Fitting a minibinder to nucleoside 2-deoxyribosyltransferase

How do you cover a greasy patch of protein when charged side chains sit right beside it? That is the problem posed by this largely helical site on nucleoside 2-deoxyribosyltransferase, where leucine, isoleucine and methionine lie among glutamate, glutamine and lysine. Hydrophobic groups benefit from being buried, while polar ones pay a price for losing their water unless they find another partner.

The target sequence: MTIIYVAGPMSGIKDFNRPLFNNVAIELSDQGHSVLNPATLPDGLSQGQYMQICLPMVAVAHELVMLPGWEQSEGAYIEFCLAKKSGKTIRELGGRILHQGEGNE

The starting binder, 84 residues long: MSEELERLIDEGLRQGIITPEVARFFKKIVRRASNADQAFKLFAYYLTRDDLSAADAWQAVMFFVSTVHEKARELDAERRRRAQ

Predicted starting complex, target first:
Amino acid sequence: MTIIYVAGPMSGIKDFNRPLFNNVAIELSDQGHSVLNPATLPDGLSQGQYMQICLPMVAVAHELVMLPGWEQSEGAYIEFCLAKKSGKTIRELGGRILHQGEGNE
Amino acid sequence: MSEELERLIDEGLRQGIITPEVARFFKKIVRRASNADQAFKLFAYYLTRDDLSAADAWQAVMFFVSTVHEKARELDAERRRRAQ
């Protein structure tokens, strides 16, 4: 079991991309992981407010899963950069490793 | 915009909210940014290319999203009102 944060673009996508976030979160939870899913947050927050709530989630996660289009999402890109600097494992939705975490030795 | 944001950065440093390294990081950004959108883009750009430690990078992002970006947006709004 690992703690996984799901990151990706939300603004500018139909339904705030919530169906994709939620489906990925369900699948990861079925695999026995603890999933931190930003799509559970309500509408109406500013980008700064979303980030202030989500960054602690990134901090406690062992791993990030990046959804398609994340490279063009300013929020997801920042989360990727912080996770990489923090030594976390980061992978794409299809499983490709973007950054191999340091892990506990 | 730069002068007001630099005072905000100096206050964060004085209060111990940010380190000297994070304050220097912000100052190069706010001195180049003309508006809040540009500040965000420069912040994201430099975050990936600067030698900040992980702890400093986390501190910078938190201070940016909670404080610096919001102030820049306020200054943008004030500037638009004066231009009308």

The binder meets the target mainly through its third and fourth helices. From helix 3, F40 and F43 rest against target I78, and T48 lies against target Y77 and C81. From helix 4, W58, V61 and M62 gather around target L55, while V65 meets target M51. In the loop between the helices, the backbone of L52 forms a hydrogen bond with target K85.

Every structure and every effect on binding described here comes from computation, not from an experiment. Each trial makes one mutation in the template, the best design so far, and is compared with it. The starting binder is the first template.

1. What does R73Y do on helix 4? It is predicted to be tolerated, with binding about the same. The binder's arginine has no consistent partner on the target, whereas the tyrosine forms a hydrogen bond with target E74. Such a bond may do little more than replace those that both groups make with water. The template keeps R73.

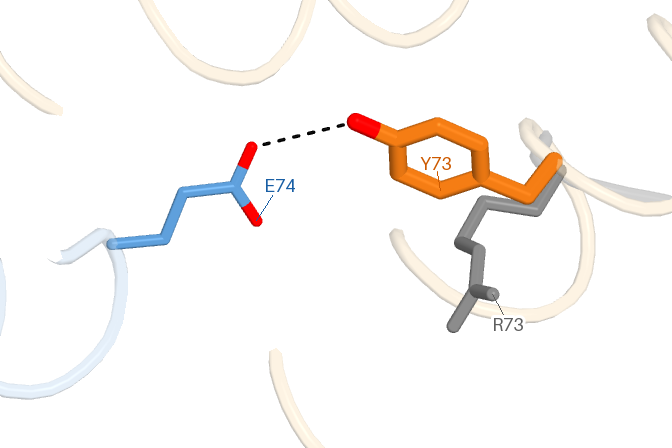
R73Y beside target E74, with the old binder laid onto the new pose; in close-ups the old side chain is gray, the new one orange and the target's residues blue. The close-ups each come from a single predicted structure, whose polar contacts are dashed; some don't hold up in repeat predictions, and the text doesn't count them.

2. How does T48V fare on helix 3? Computed binding holds level, and the mutation is not kept. Valine has nearly the shape of threonine, with a methyl in place of the hydroxyl, and it lies against the same target residues, Y77 and C81. This suggests that the threonine's hydroxyl contributes little here.

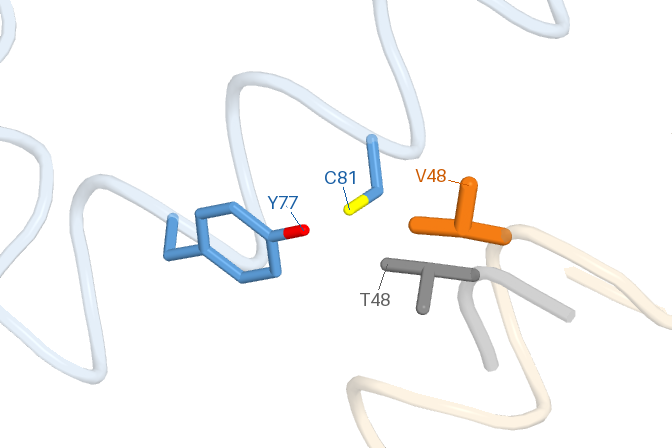
T48V with target Y77 and C81.

3. What happens when V65A shortens a side chain on helix 4? Predicted binding is essentially unchanged. The valine touches target M51, while the alanine sits against target G48 instead. Glycine has no side chain and allows a close approach, so one modest contact may simply be traded for another. The template stays as it is.

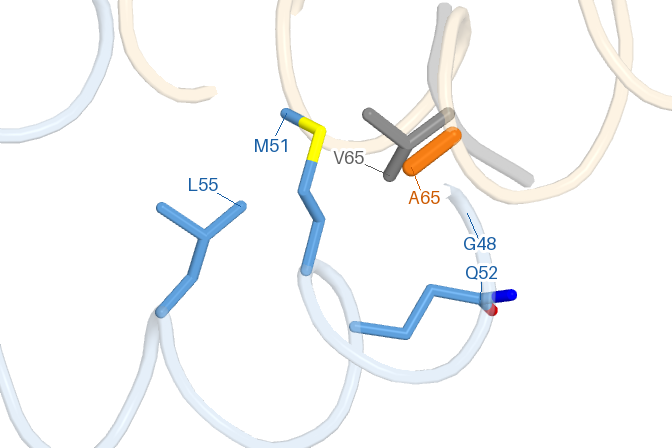
V65A with target G48, M51, Q52 and L55.

4. Does K41H make a difference on helix 3? It is predicted to be neutral. The binder's lysine makes no lasting contact with the target, and the histidine only grazes target E74. Neither side chain seems engaged enough for the exchange to matter, and K41 stays.

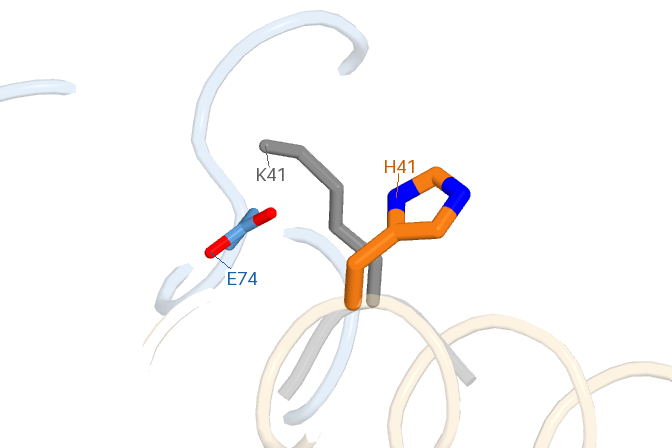
A close-up of K41H and target E74.

5. What comes of F40K, which swaps an aromatic ring for a positive charge? The mutation is predicted to be tolerated. On helix 3, the phenylalanine covers target E74 and I78. The lysine loses I78 but stays against E74 and forms a salt bridge with it. The charge pair may offset the lost hydrophobic contact, or the position may just be undemanding. The template keeps F40.

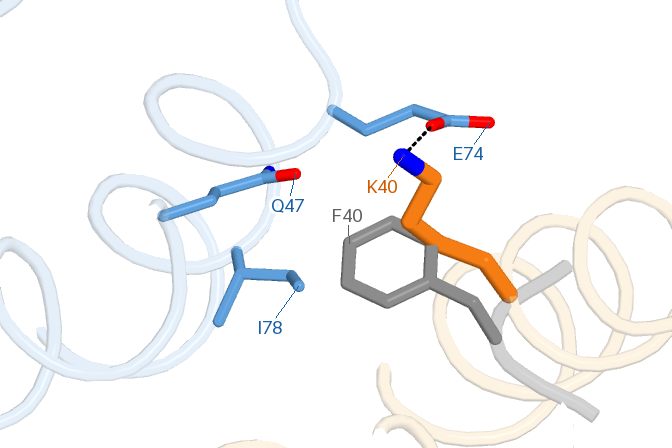
F40K shown with target Q47, E74 and I78.

6. How does the interface respond to L47V on helix 3? Computed binding hardly moves. The leucine only brushes target K85, and the shorter valine lightly touches both K85 and target I78. Nearby, binder A44 settles against I78. These look like minor adjustments with no net benefit, and the mutation is left behind.

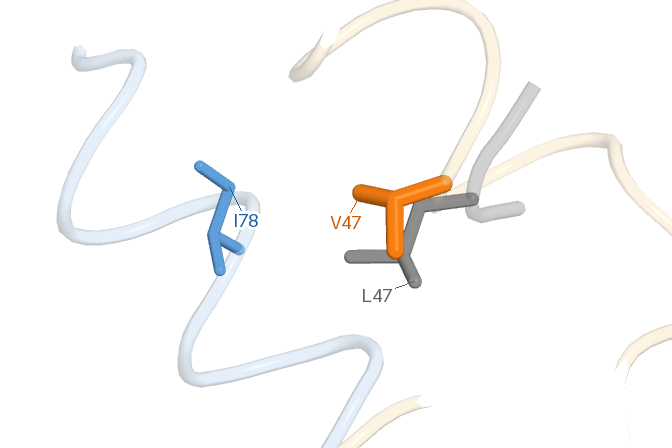
L47V near target I78.

7. What does the much larger side chain of V61W do on helix 4? This variant is predicted to bind more weakly. The valine sits among target L55, I78 and L82. Tryptophan keeps those neighbours and reaches target M51, while binder L47 gains contact with L82, so the contacts alone do not explain the loss. One plausible reading is that the bulky ring crowds the space between the two proteins. The template keeps V61.

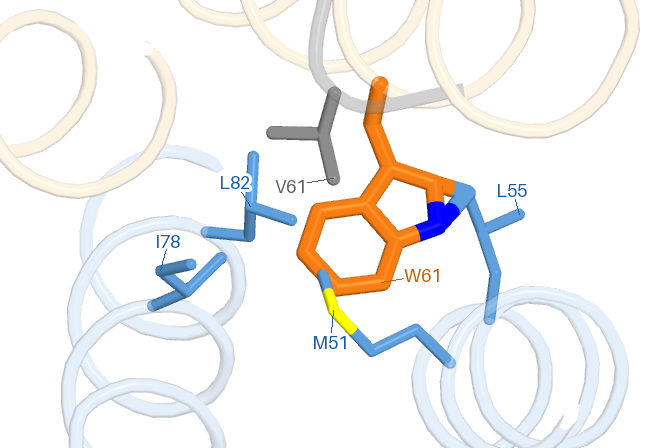
V61W among target M51, L55, I78 and L82.

8. What is the effect of adding a ring to helix 3 with A44Y? It is predicted to be tolerated, without a gain. The alanine scarcely reaches target Y77, whereas the tyrosine lies against target E74, Y77 and I78. There is apparently room for it, but the cost of partly burying a glutamate might cancel the extra packing. A44 remains.

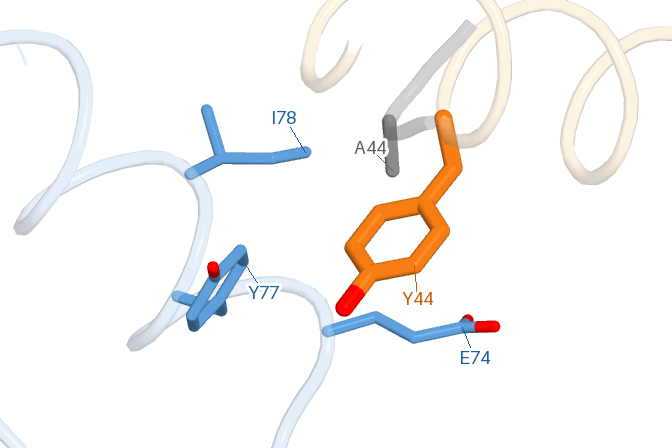
A44Y alongside target E74, Y77 and I78.

9. Does it matter if F40H puts a smaller, more polar ring on helix 3? Predicted binding stays about the same. Histidine touches target E74 and I78, just as phenylalanine does. Together with the lysine result, this suggests that binder position 40 does not require a strongly hydrophobic side chain. The template is unchanged.

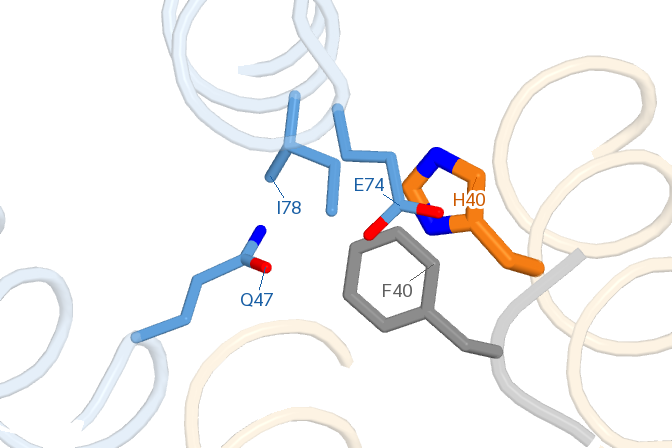
F40H with target Q47, E74 and I78.

10. What does the extra methyl of S66T do on helix 4? It brings neither a predicted gain nor a predicted loss. The serine makes glancing contact with target Q52, and the threonine rests against it more fully. That added contact with a flexible polar side chain seems to be worth little, and the mutation is not carried forward.

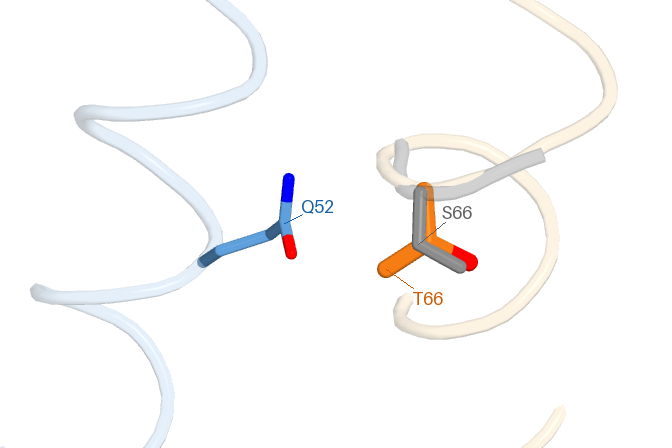
S66T beside target Q52.

11. And what if S66A removes the hydroxyl at that position? This too is predicted to be tolerated. Alanine sits against target Q52, which the serine only skims. Binder position 66 therefore appears not to depend on a hydroxyl, with these small side chains roughly interchangeable. S66 stays in the template.

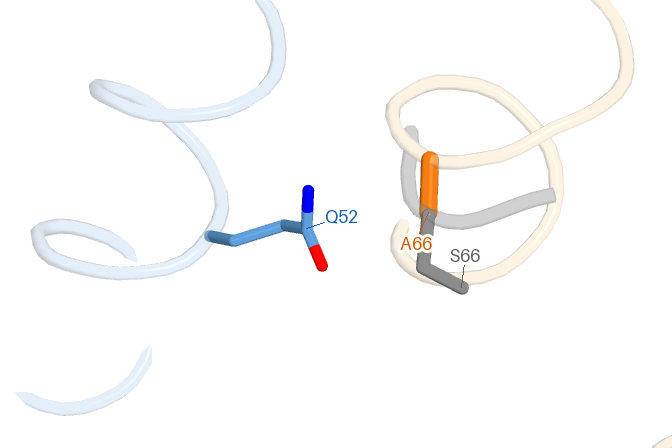
A close-up of S66A and target Q52.

12. How does F43Y, which adds a hydroxyl to a ring on helix 3, turn out? It is predicted to be damaging. The phenylalanine rests on target I78, but the tyrosine variant cannot be placed reliably on the target, so its contacts are uncertain. A hydroxyl in hydrophobic surroundings could be costly, though that is only a chemical guess. The template keeps F43.

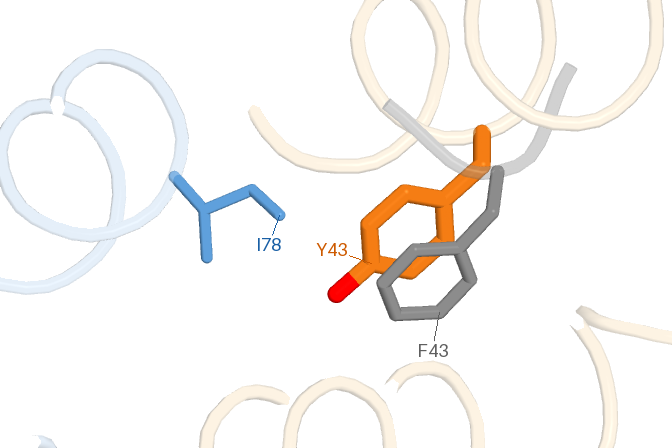
F43Y shown with target I78.

13. What happens when T48D brings a negative charge to helix 3? Computed binding goes up. Aspartate preserves the threonine's contacts with target Y77 and C81, and adds a hydrogen bond to Y77 and a salt bridge with target K84. Since valine keeps the same packing to no advantage, the gain probably comes from these polar interactions: a carboxylate is well suited to a spot offering both a hydrogen bond donor and a positive charge. T48D joins the template.

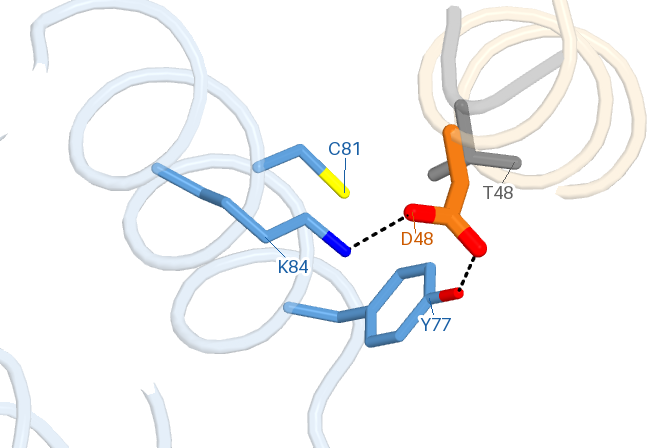
T48D with target Y77, C81 and K84.

14. How does V65A behave in the template carrying D48? Here it is predicted to boost binding. The valine touches target M51, and the alanine now retains M51 while also meeting target G48. On helix 3, binder A44 gains contact with target E74. In trial 3 the same mutation gives up M51 and is predicted to be neutral, so D48 may favor a seating in which the smaller residue fits more closely. A mutation's value can depend on its background. The template becomes T48D+V65A.

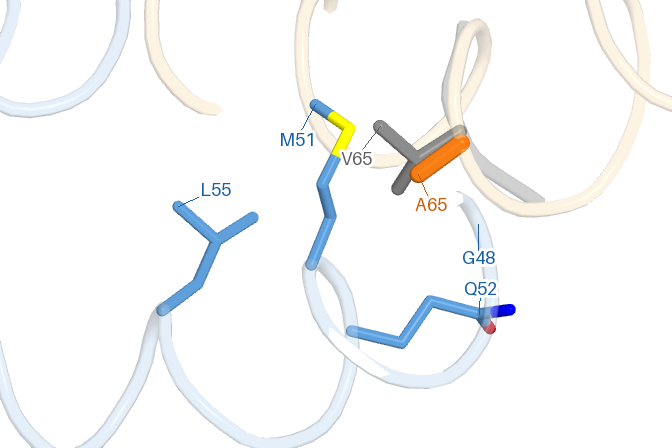
A close-up of V65A with target G48, M51, Q52 and L55.

15. What does R49H do, next door to the binder's aspartate? It is predicted to diminish binding. The arginine on helix 3 only grazes target Y77, and the histidine has no consistent contact with the target. So faint a contact hardly explains the result, although an effect on helix stability or longer-range electrostatics is possible. R49 is retained.

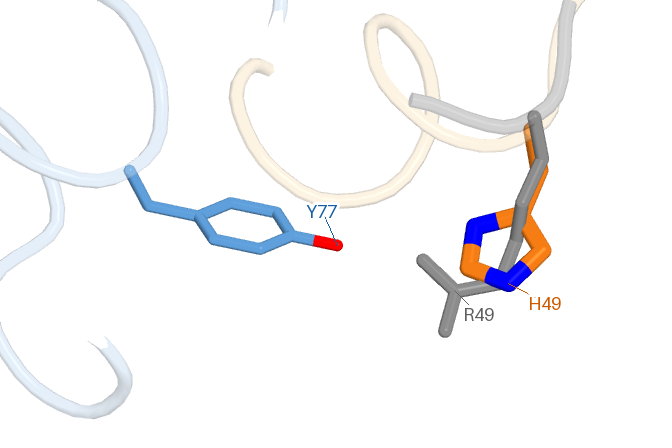
R49H shown with target Y77.

16. What follows from L52R in the loop between helices 3 and 4? The result is a large predicted loss. The leucine's backbone hydrogen bond to target K85 disappears, and the arginine barely reaches that lysine. Binder L47 takes up contact with K85, including a backbone hydrogen bond, but leaves target I78. Binder A44 also loses target E74, and binder A54 loses K85. The spread of these changes suggests that the leucine side chain holds the loop in a shape that positions both helices. The template keeps L52.

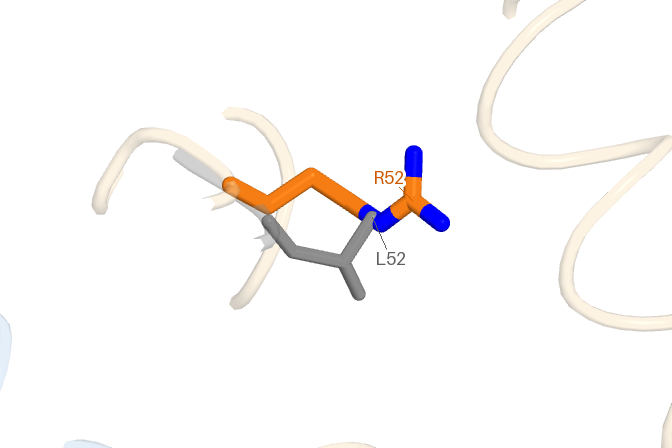
L52R, with no target residue close enough to be drawn.

17. How does S66L, a larger and greasier substitution on helix 4, compare? Computed binding goes down. In this template the serine already rests against target Q52. Leucine does too, and the backbone of binder A65 gains a hydrogen bond to Q52, so the contacts offer no clear cause. With threonine and alanine tolerated, albeit in the starting binder, leucine may be too bulky beside this polar neighbour. S66 stays.

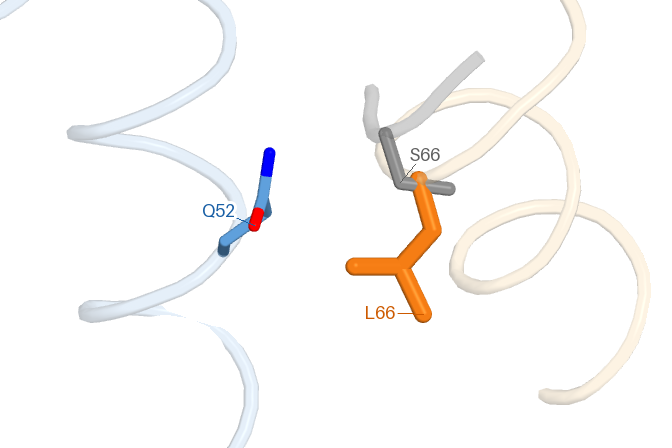
S66L next to target Q52.

18. What happens when F40A removes the ring from this helix 3 position altogether? The mutation is predicted to be tolerated. In the template, the phenylalanine touches target Q47, M51, E74 and I78, whereas alanine merely brushes E74. Binder K41 and A44 also lose contact with E74, and A44 with I78. The contacts do not explain why so much can go at so little cost, but the result agrees with the lysine and histidine variants. With no predicted gain, the template keeps F40.

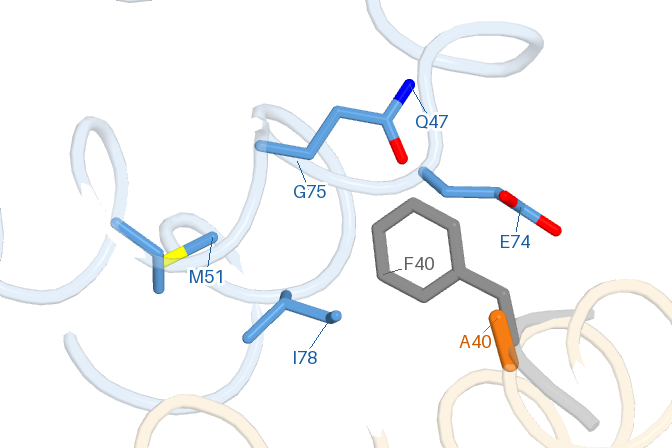
F40A with target Q47, M51, E74, G75 and I78.

19. What does trimming a helix 4 side chain with V61A do? The variant is predicted to bind more tightly. Valine touches target L55, I78 and L82, and alanine keeps only L82. Elsewhere, however, binder L47 meets target L82, binder F64 meets target M51, and binder R73 meets target S46. A smaller residue probably lets the surrounding surfaces come together, which also fits the predicted loss with tryptophan at this position. V61A joins the template.

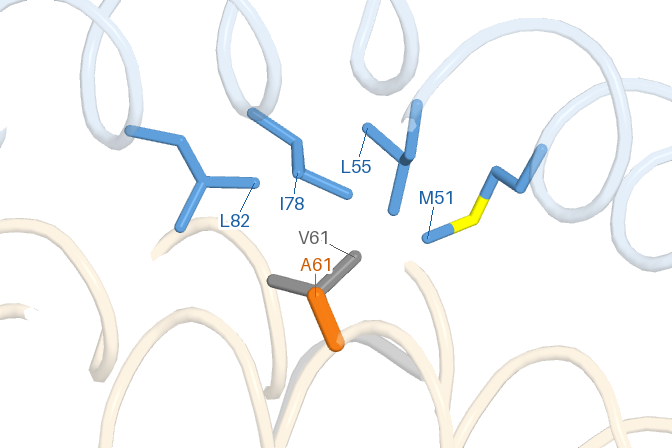
V61A among target M51, L55, I78 and L82.

The best design overall is T48D+V61A+V65A. It is predicted to bind much more tightly than the starting binder, and its interface is modelled with confidence.

Its sequence: MSEELERLIDEGLRQGIITPEVARFFKKIVRRASNADQAFKLFAYYLDRDDLSAADAWQAAMFFASTVHEKARELDAERRRRAQ

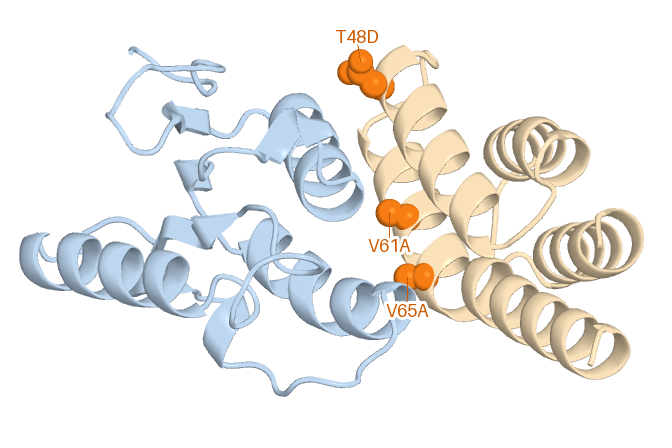
The whole final complex, with the target pale blue, the binder pale orange and the side chains that differ from the start as orange spheres.

So what does this target want from a binder? The predictions favor a close-fitting hydrophobic face over target M51, L55, I78 and L82. Binder F43, L47, W58, M62 and F64 supply much of it, and W58 also forms a hydrogen bond with target S86, though no mutation tests those last three. Within that face, alanine is favored at binder position 61 and, with D48 present, at 65.

For the polar surroundings, the predictions favor aspartate at binder position 48, paired with target Y77 and K84. They also favor keeping binder R49, a small residue at 66, and leucine at 52, where the backbone bonds to target K85. Binder position 40 is permissive despite its broad contact.

The changes to avoid, by these predictions, are bulky side chains at binder positions 61 and 66, a hydroxyl on F43, histidine at 49 and, above all, arginine at 52.